Reshaping a minibinder against an ester cyclase

The surface this binder covers, on an ester cyclase from Streptomyces, is made mostly of helices and loops. It mixes nonpolar and charged side chains and includes a proline-rich stretch near the end of the chain.

Target sequence: MDTERNTQLIHDYADVVWNKGQVDRLGEFLHEEVRMYGLGGEPPVAGLERLKRETEQWRALYSEASMTVDRVVAEGDRVAWQWQLLGTIADVRMLMPHVQRLADEVPQFKQISVHGMSISSFQDGRIIEEVTQSDMAEFLKQIGFPAPRMPQDGSPA

Starting binder, 64 residues: MKTEAEKYLEEVVEKAEEYLEKHPDKDSELGISAEMLVSLAKYFLKRGMTFGITGVLKKYVDQL

This is the structural model for those sequences.
């Protein structure tokens, strides 16, 4: 019963907030004391009001954005879910106005794809904690960052 | 009031600017990466965008 409601809330969150852009409704999905974690060592983002502001800014980066929820597995008070965010950046130079090599290759309407997986923990019918791994290195690559250098000493083998 | 994640972005800017000051060849791959790190981290700082991005930017700046 609760797993079915929590699963529906994940789908509604993706649609209302990310697809429809109604960030003012974020409190219907996230607890006031919510904490969002990335992979280890990174500081979390804490609090509903901070997440509203951050979500607004991330959505505003795209002229068009859509989120797809693919796989969802719910058990107990947790939902694990796979998602994809597709967005279009009208002019990548607005992010990096000082990089001269982009002057000759101005990408207009660059479509960006970010994949991720999250585990959301629920309290009082809302997400109170979430751990997310997202493909932000691929985001940087798509906006023009060089690939990271590999150690050349042959260590891996 | 700066969050811990915003302090991470400030450190990215500082380290990337230090690299550019010591290595004036901006046409190299590392020079281009450092210029992009400065510009992008400043953009995120100005807008308070931190979730999901601080760790990957730190990995890039640590390679300078």
């Amino acid at each position: 019963m609760d797993t079915e409601r929590n699963t529906q809330l994940i789908h509604d969150y993706a649609d209302v907030v990310w697809n429809k852009g109604q960030v003012d409704r974020l409190g219907e999905f996230l607890h006031e004391e919510v904490r969002m974690y990335g992979l280890g060592g990174e500081p979390p983002v804490a609090g509903l009001e901070r997440l509203k502001r951050e979500t607004e800014q991330w959505r505003a980066l795209y002229s068009e954005a859509s989120m797809t929820v693919d796989r969802v597995v719910a058990e107990g008070d947790r939902v694990a879910w796979q998602w994809q965010l597709l967005g279009t950046i009208a002019d990548v130079r607005m992010l990096m106005p000082h990089v001269q090599r982009l002057a000759d290759e101005v990408p207009q309407f660059k479509q960006i794809s970010v994949h991720g997986m999250s585990i959301s923990s629920f309290q009082d019918g809302r997400i109170i904690e979430e751990v997310t791994q997202s493909d932000m290195a691929e985001f940087l690559k798509q906006i023009g960052f060089p690939a990271p250098r590999m150690p050349q000493d042959g260590s891996p083998a | 009031m700066k969050t811990e994640a915003e302090k991470y972005l400030e450190e990215v800017v500082e380290k990337a600017e230090e690299y550019l000051e010591k290595h004036p060849d901006k046409d190299s791959e590392l020079g281009i990466s450092a210029e992009m790190l400065v510009s992008l981290a400043k953009y995120f700082l100005k807008r308070g965008m931190t979730f999901g991005i601080t760790g990957v930017l730190k990995k890039y700046v640590d390679q300078l």

All structures and binding outcomes here come from computation, not measurement.

The binder has three helices, and the loop between the second and third lies against target E54 and W58. Each trial makes substitutions in the parent sequence, meaning the best binder so far, and is compared with it. Only improvements are carried forward.

1. With A5D and F51V, would the binder hold the target more firmly? Result: No, it is predicted to hold about as firmly. Binder D5 gains a salt bridge to target R50 but sits near the like-charged E54. In the loop, V51 keeps its backbone hydrogen bond to target E54 while losing target M36, Y37 and T132. Gains and losses may cancel.

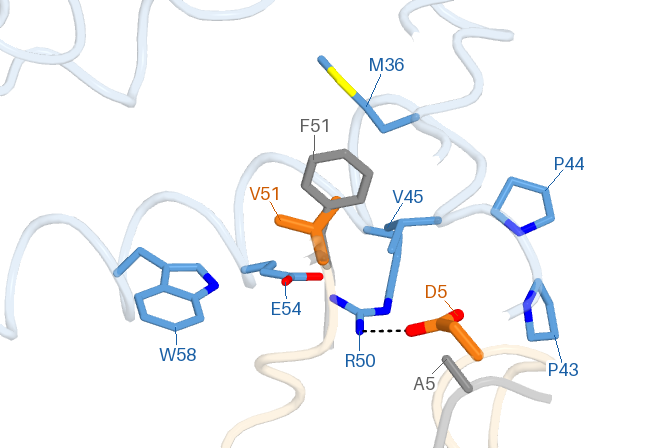
F51V and A5D near target M36, V45, R50 and E54, with old side chains gray, new ones orange and target residues blue. Only one of the repeated predictions is pictured each time, with dashes for its possible hydrogen bonds; only those that persist from model to model count as bonds in the text.

2. After G48Y and Y60L, does predicted binding go down? Result: No, it stays about level. Loop position 48 trades a backbone hydrogen bond to target R50 for packing against it. On helix 3, L60 keeps target F145 and exchanges L140 for P148.

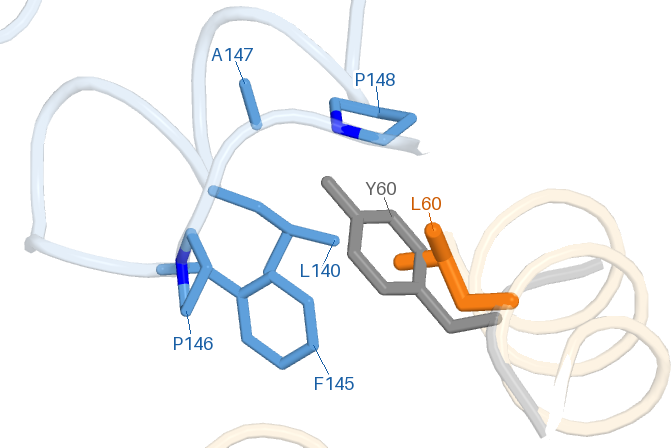
Y60L beside target L140, F145 and P148.

3. Suppose V56L and Q63M are swapped in. Is that an upgrade? Result: Yes, a predicted upgrade, and both enter the parent sequence. On helix 3, L56 meets the same target M136, A137 and L140 as valine, perhaps filling the space better. M63 rests against target P148, which glutamine only grazed. Either could be responsible.

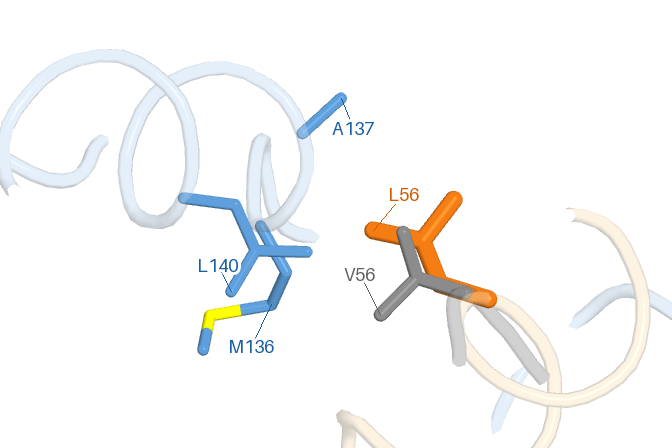
V56L beside target M136, A137 and L140.

4. Could A5F and S33Y cost the binder some grip? Result: Yes, the modelled grip loosens. F5 spreads over target P43, P44 and V45, where alanine made little contact. On helix 2, Y33 adds packing but gives up serine's hydrogen bond to the target P146 backbone. More contact need not mean a better fit.

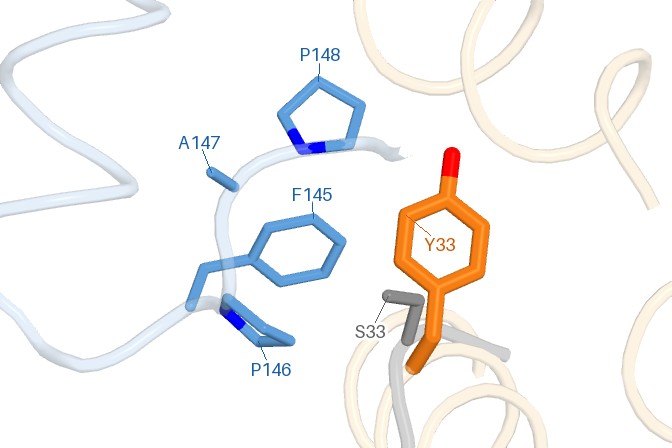
S33Y beside target F145, P146 and P148.

5. Would L56Y and L64N give a firmer hold? Result: No, the predicted hold is far weaker. Y56 has the same target neighbours as leucine, but its large, polar-tipped ring may suit that nonpolar patch poorly. At the binder's end, N64 reaches target P151, while M63 loses target P148.

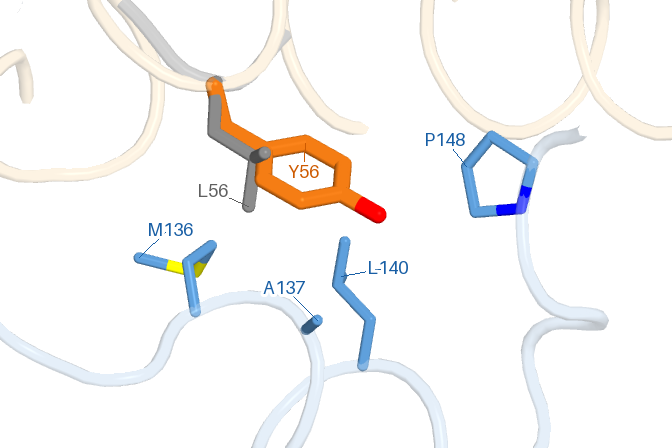
L56Y among target M136, A137, L140 and P148.

6. Does binding fall after A5G and M36A? Result: No, it is predicted to rise, and both join the parent sequence. Position 5 only brushes target P43 before and after. On helix 2, A36 keeps target F145 and P146 but gives up M96, V99 and L102. The contacts do not explain the gain, though smaller residues may ease crowding.

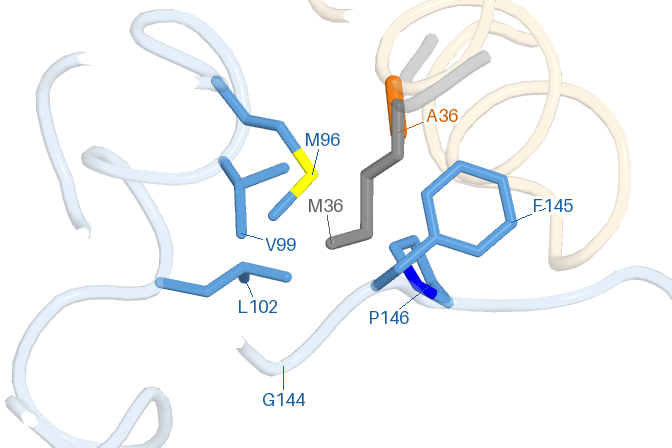
Binder M36A near target M96, V99, F145 and P146.

7. Suppose S33Y goes in alone. Is that an improvement? Result: No, the prediction is more of a wash. Ring packing against target F145 and P146 may offset the lost hydrogen bond. This casts suspicion on A5F in trial 4, although the parent sequence has since changed.

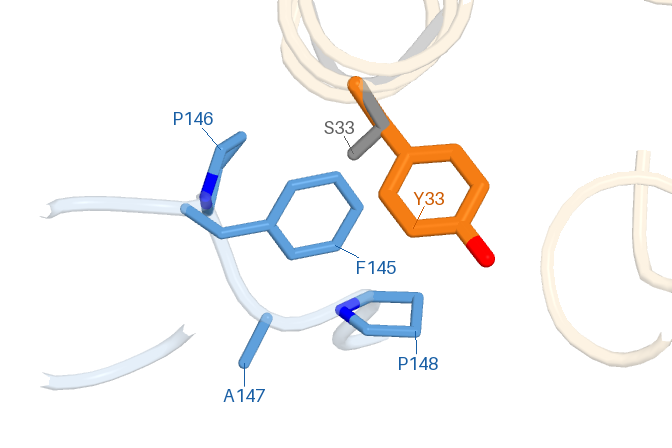
S33Y along target F145 through P148.

8. Might S33A and E35Q loosen the grip? Result: No, the computed grip stays much as before. A33 still touches target P148 without serine's hydrogen bond, and neutral Q35 gives up a salt bridge to target R101. Neither polar link appears essential.

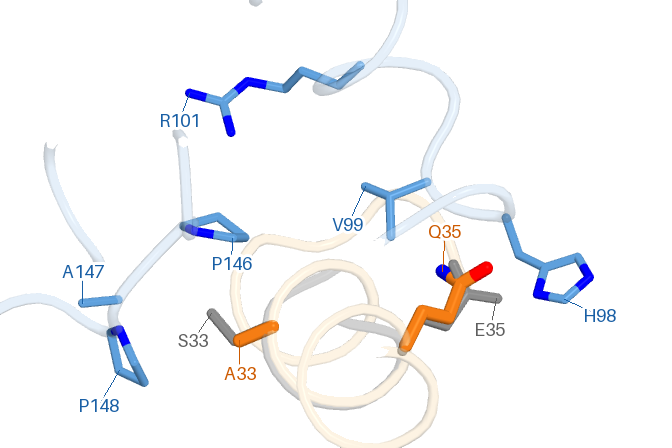
S33A and E35Q near target H98, R101 and P148.

9. With I32L, would the binder hold on more tightly? Result: No, its predicted hold is about the same. Both isomers lie against target L102 and P146 from helix 2. Leucine also reaches target R101, whose salt bridge to binder E35 disappears.

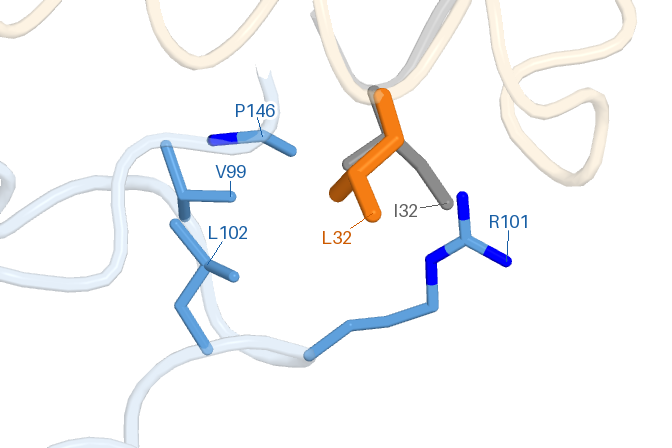
I32L beside target R101, L102 and P146.

10. After L30E and L57R, does binding drop? Result: Yes, predicted binding drops sharply. Position 30 leaves target P148 for A157, and binder I32 and S33 lose their links to target P146. R57 finds no lasting partner where leucine skimmed target L140. Charge may be unwelcome at either nonpolar position.

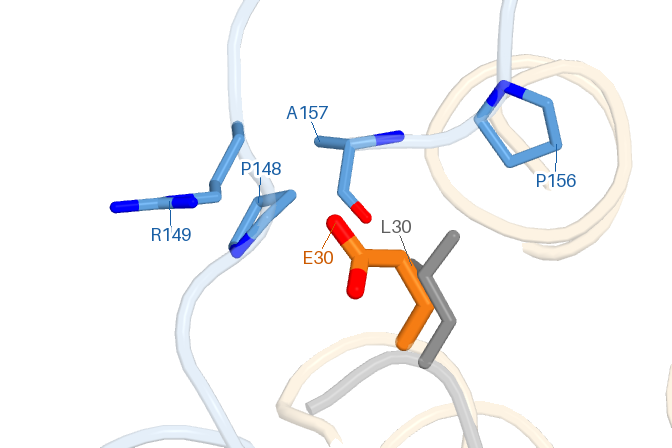
L30E near target P148, R149 and A157.

11. Say G5K and L30M are introduced. Is that a step up? Result: No, a predicted step down. K5 gains a salt bridge to target E42, and M30 adds target M150 and a backbone hydrogen bond with R149. However, binder G52 loses its hydrogen bond to target E42, and salt bridges to target R101 vanish, possibly outweighing the gains.

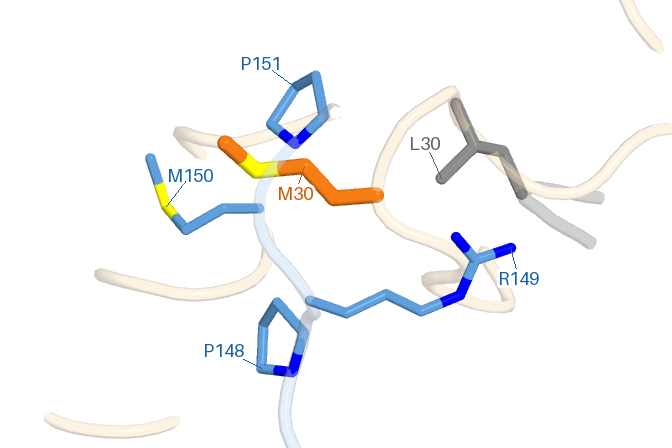
L30M near target P148, R149 and M150, with the old binder laid onto the new pose.

12. Could E29P and Y43F weaken the grip? Result: Yes, the modelled grip weakens. P29 loses glutamate's salt bridge to target R149, and proline may distort helix 2, where L30 and I32 also lose contacts. F43 meets target L61 and L95 just as tyrosine did.

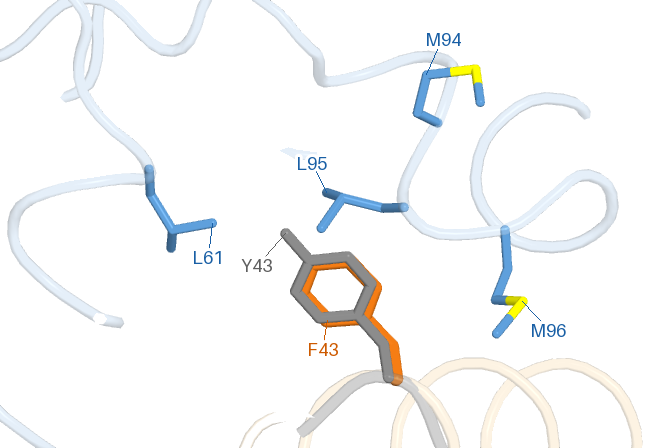
Y43F beside target L61 and L95.

13. Would the binder hold more firmly with E29L and F44Y? Result: No, less firmly, by prediction. The salt bridge to target R149 goes again, suggesting that it matters. Y44 stays against target W58, but adding a hydroxyl in nonpolar surroundings could also carry a cost.

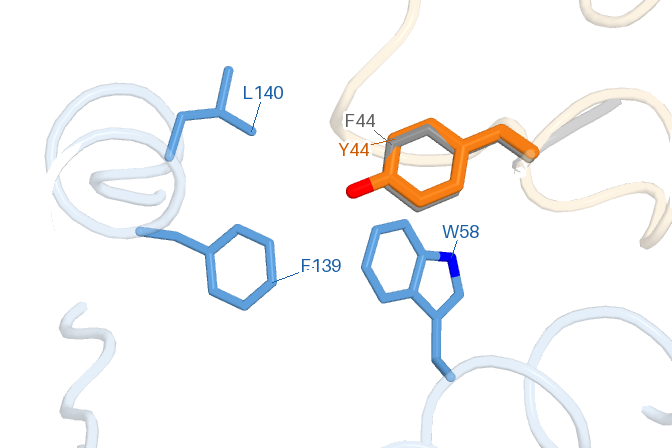
F44Y near target W58, F139 and L140.

14. Does binding go down after T54S? Result: No, predicted binding goes up, and S54 joins the parent sequence. At the start of helix 3, serine keeps the side-chain hydrogen bond to target E42, though not the backbone one. Binder F51 now touches target E42, and K59 bonds to the target G40 backbone. Removing a methyl group may let this region settle.

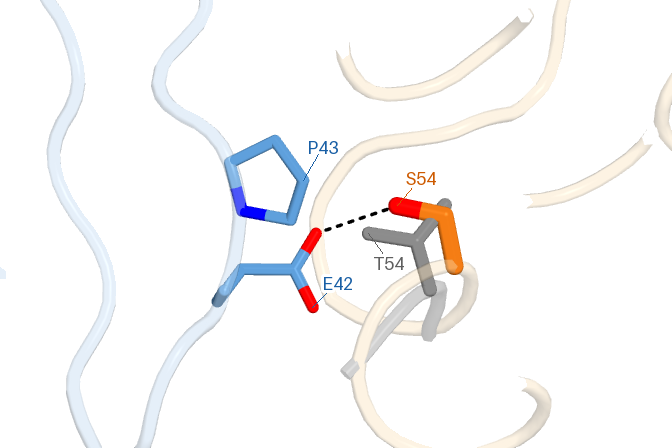
T54S beside target E42 and P43.

15. Suppose S33F and S54H are swapped in. Is that an upgrade? Result: No, a predicted downgrade. F33 trades its hydrogen bond for packing, much as the tolerated tyrosine did. H54 bonds to the target P43 backbone instead of E42, and binder F51 loses target Y37, G38 and E42. Histidine may be displacing the binder's loop.

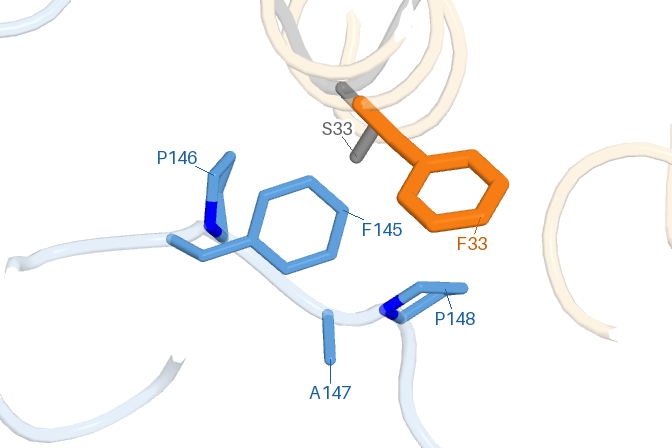
S33F along target F145 through P148.

16. Could F51Y and I53R cost some grip? Result: Yes, the computed grip loosens greatly. Y51 loses phenylalanine's broad packing, including target M36, Y37, V45 and T132. R53 leaves target W58, M136 and L140. These sites probably resist polar groups, though the two effects cannot be separated.

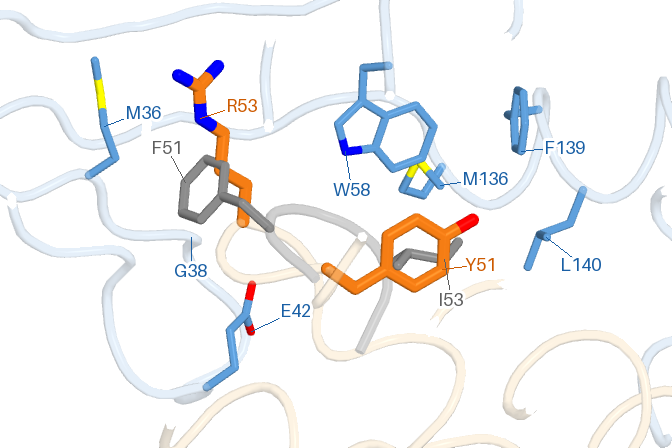
F51Y and I53R near target M36, E42, W58 and M136.

17. Would L37K and S54N make the hold firmer? Result: No, it is predicted to be far weaker. K37 still touches target F145 but brings a charge to a nonpolar contact, and helix 2 loses links to target P146 and P148. N54 touches target E42 without serine's hydrogen bond. Both may contribute.

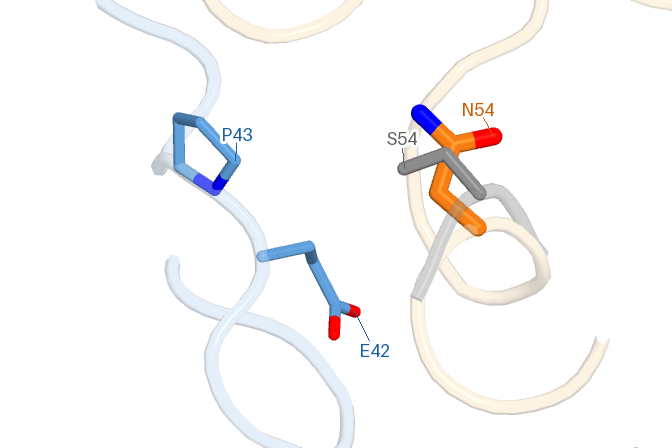
S54N beside target E42 and P43.

18. After E6D and L37F, does binding decline? Result: Yes, predicted binding declines. The shorter D6 preserves the salt bridge to target R50. F37 hardly meets target F145, where leucine packed, and binder I32 and S33 lose target P146, suggesting that the ring fits poorly.

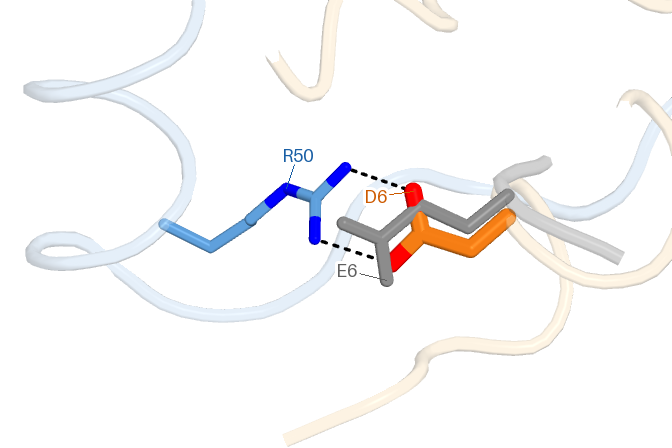
E6D beside target R50.

The best design comes from trial 14 and carries A5G, M36A, T54S, V56L and Q63M. Its modelled interface is confident, and it is predicted to bind far better than the start.

Final sequence: MKTEGEKYLEEVVEKAEEYLEKHPDKDSELGISAEALVSLAKYFLKRGMTFGISGLLKKYVDML

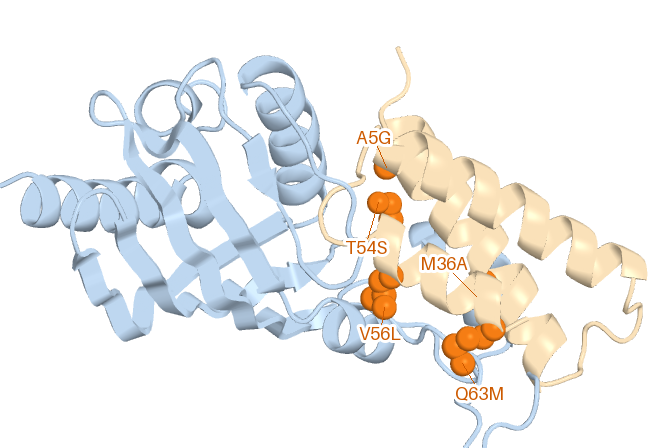
The final complex, with the target pale blue, the binder pale orange and side chains that differ from the start as orange spheres.

For this target, the predictions favor a nonpolar centre: binder F51 against target M36, Y37 and V45, binder I53 against target W58 and M136, and leucine at 56 against target M136, A137 and L140. Along target F145 to P148, they favor nonpolar L30, L37 and M63 on the binder, with a small residue at 36. Position 33 is more forgiving, accepting serine, alanine or tyrosine.

Near target E42 and P43, the predictions favor compact residues, with glycine at 5 and a hydrogen-bonding serine at 54. They also lean toward keeping binder E29 opposite target R149. Designs with charge at 30, 37, 53 or 57, or rings at 5, 37, 54 or 56, fare worse, so these are changes to avoid, with the caution that each is tested only alongside another substitution.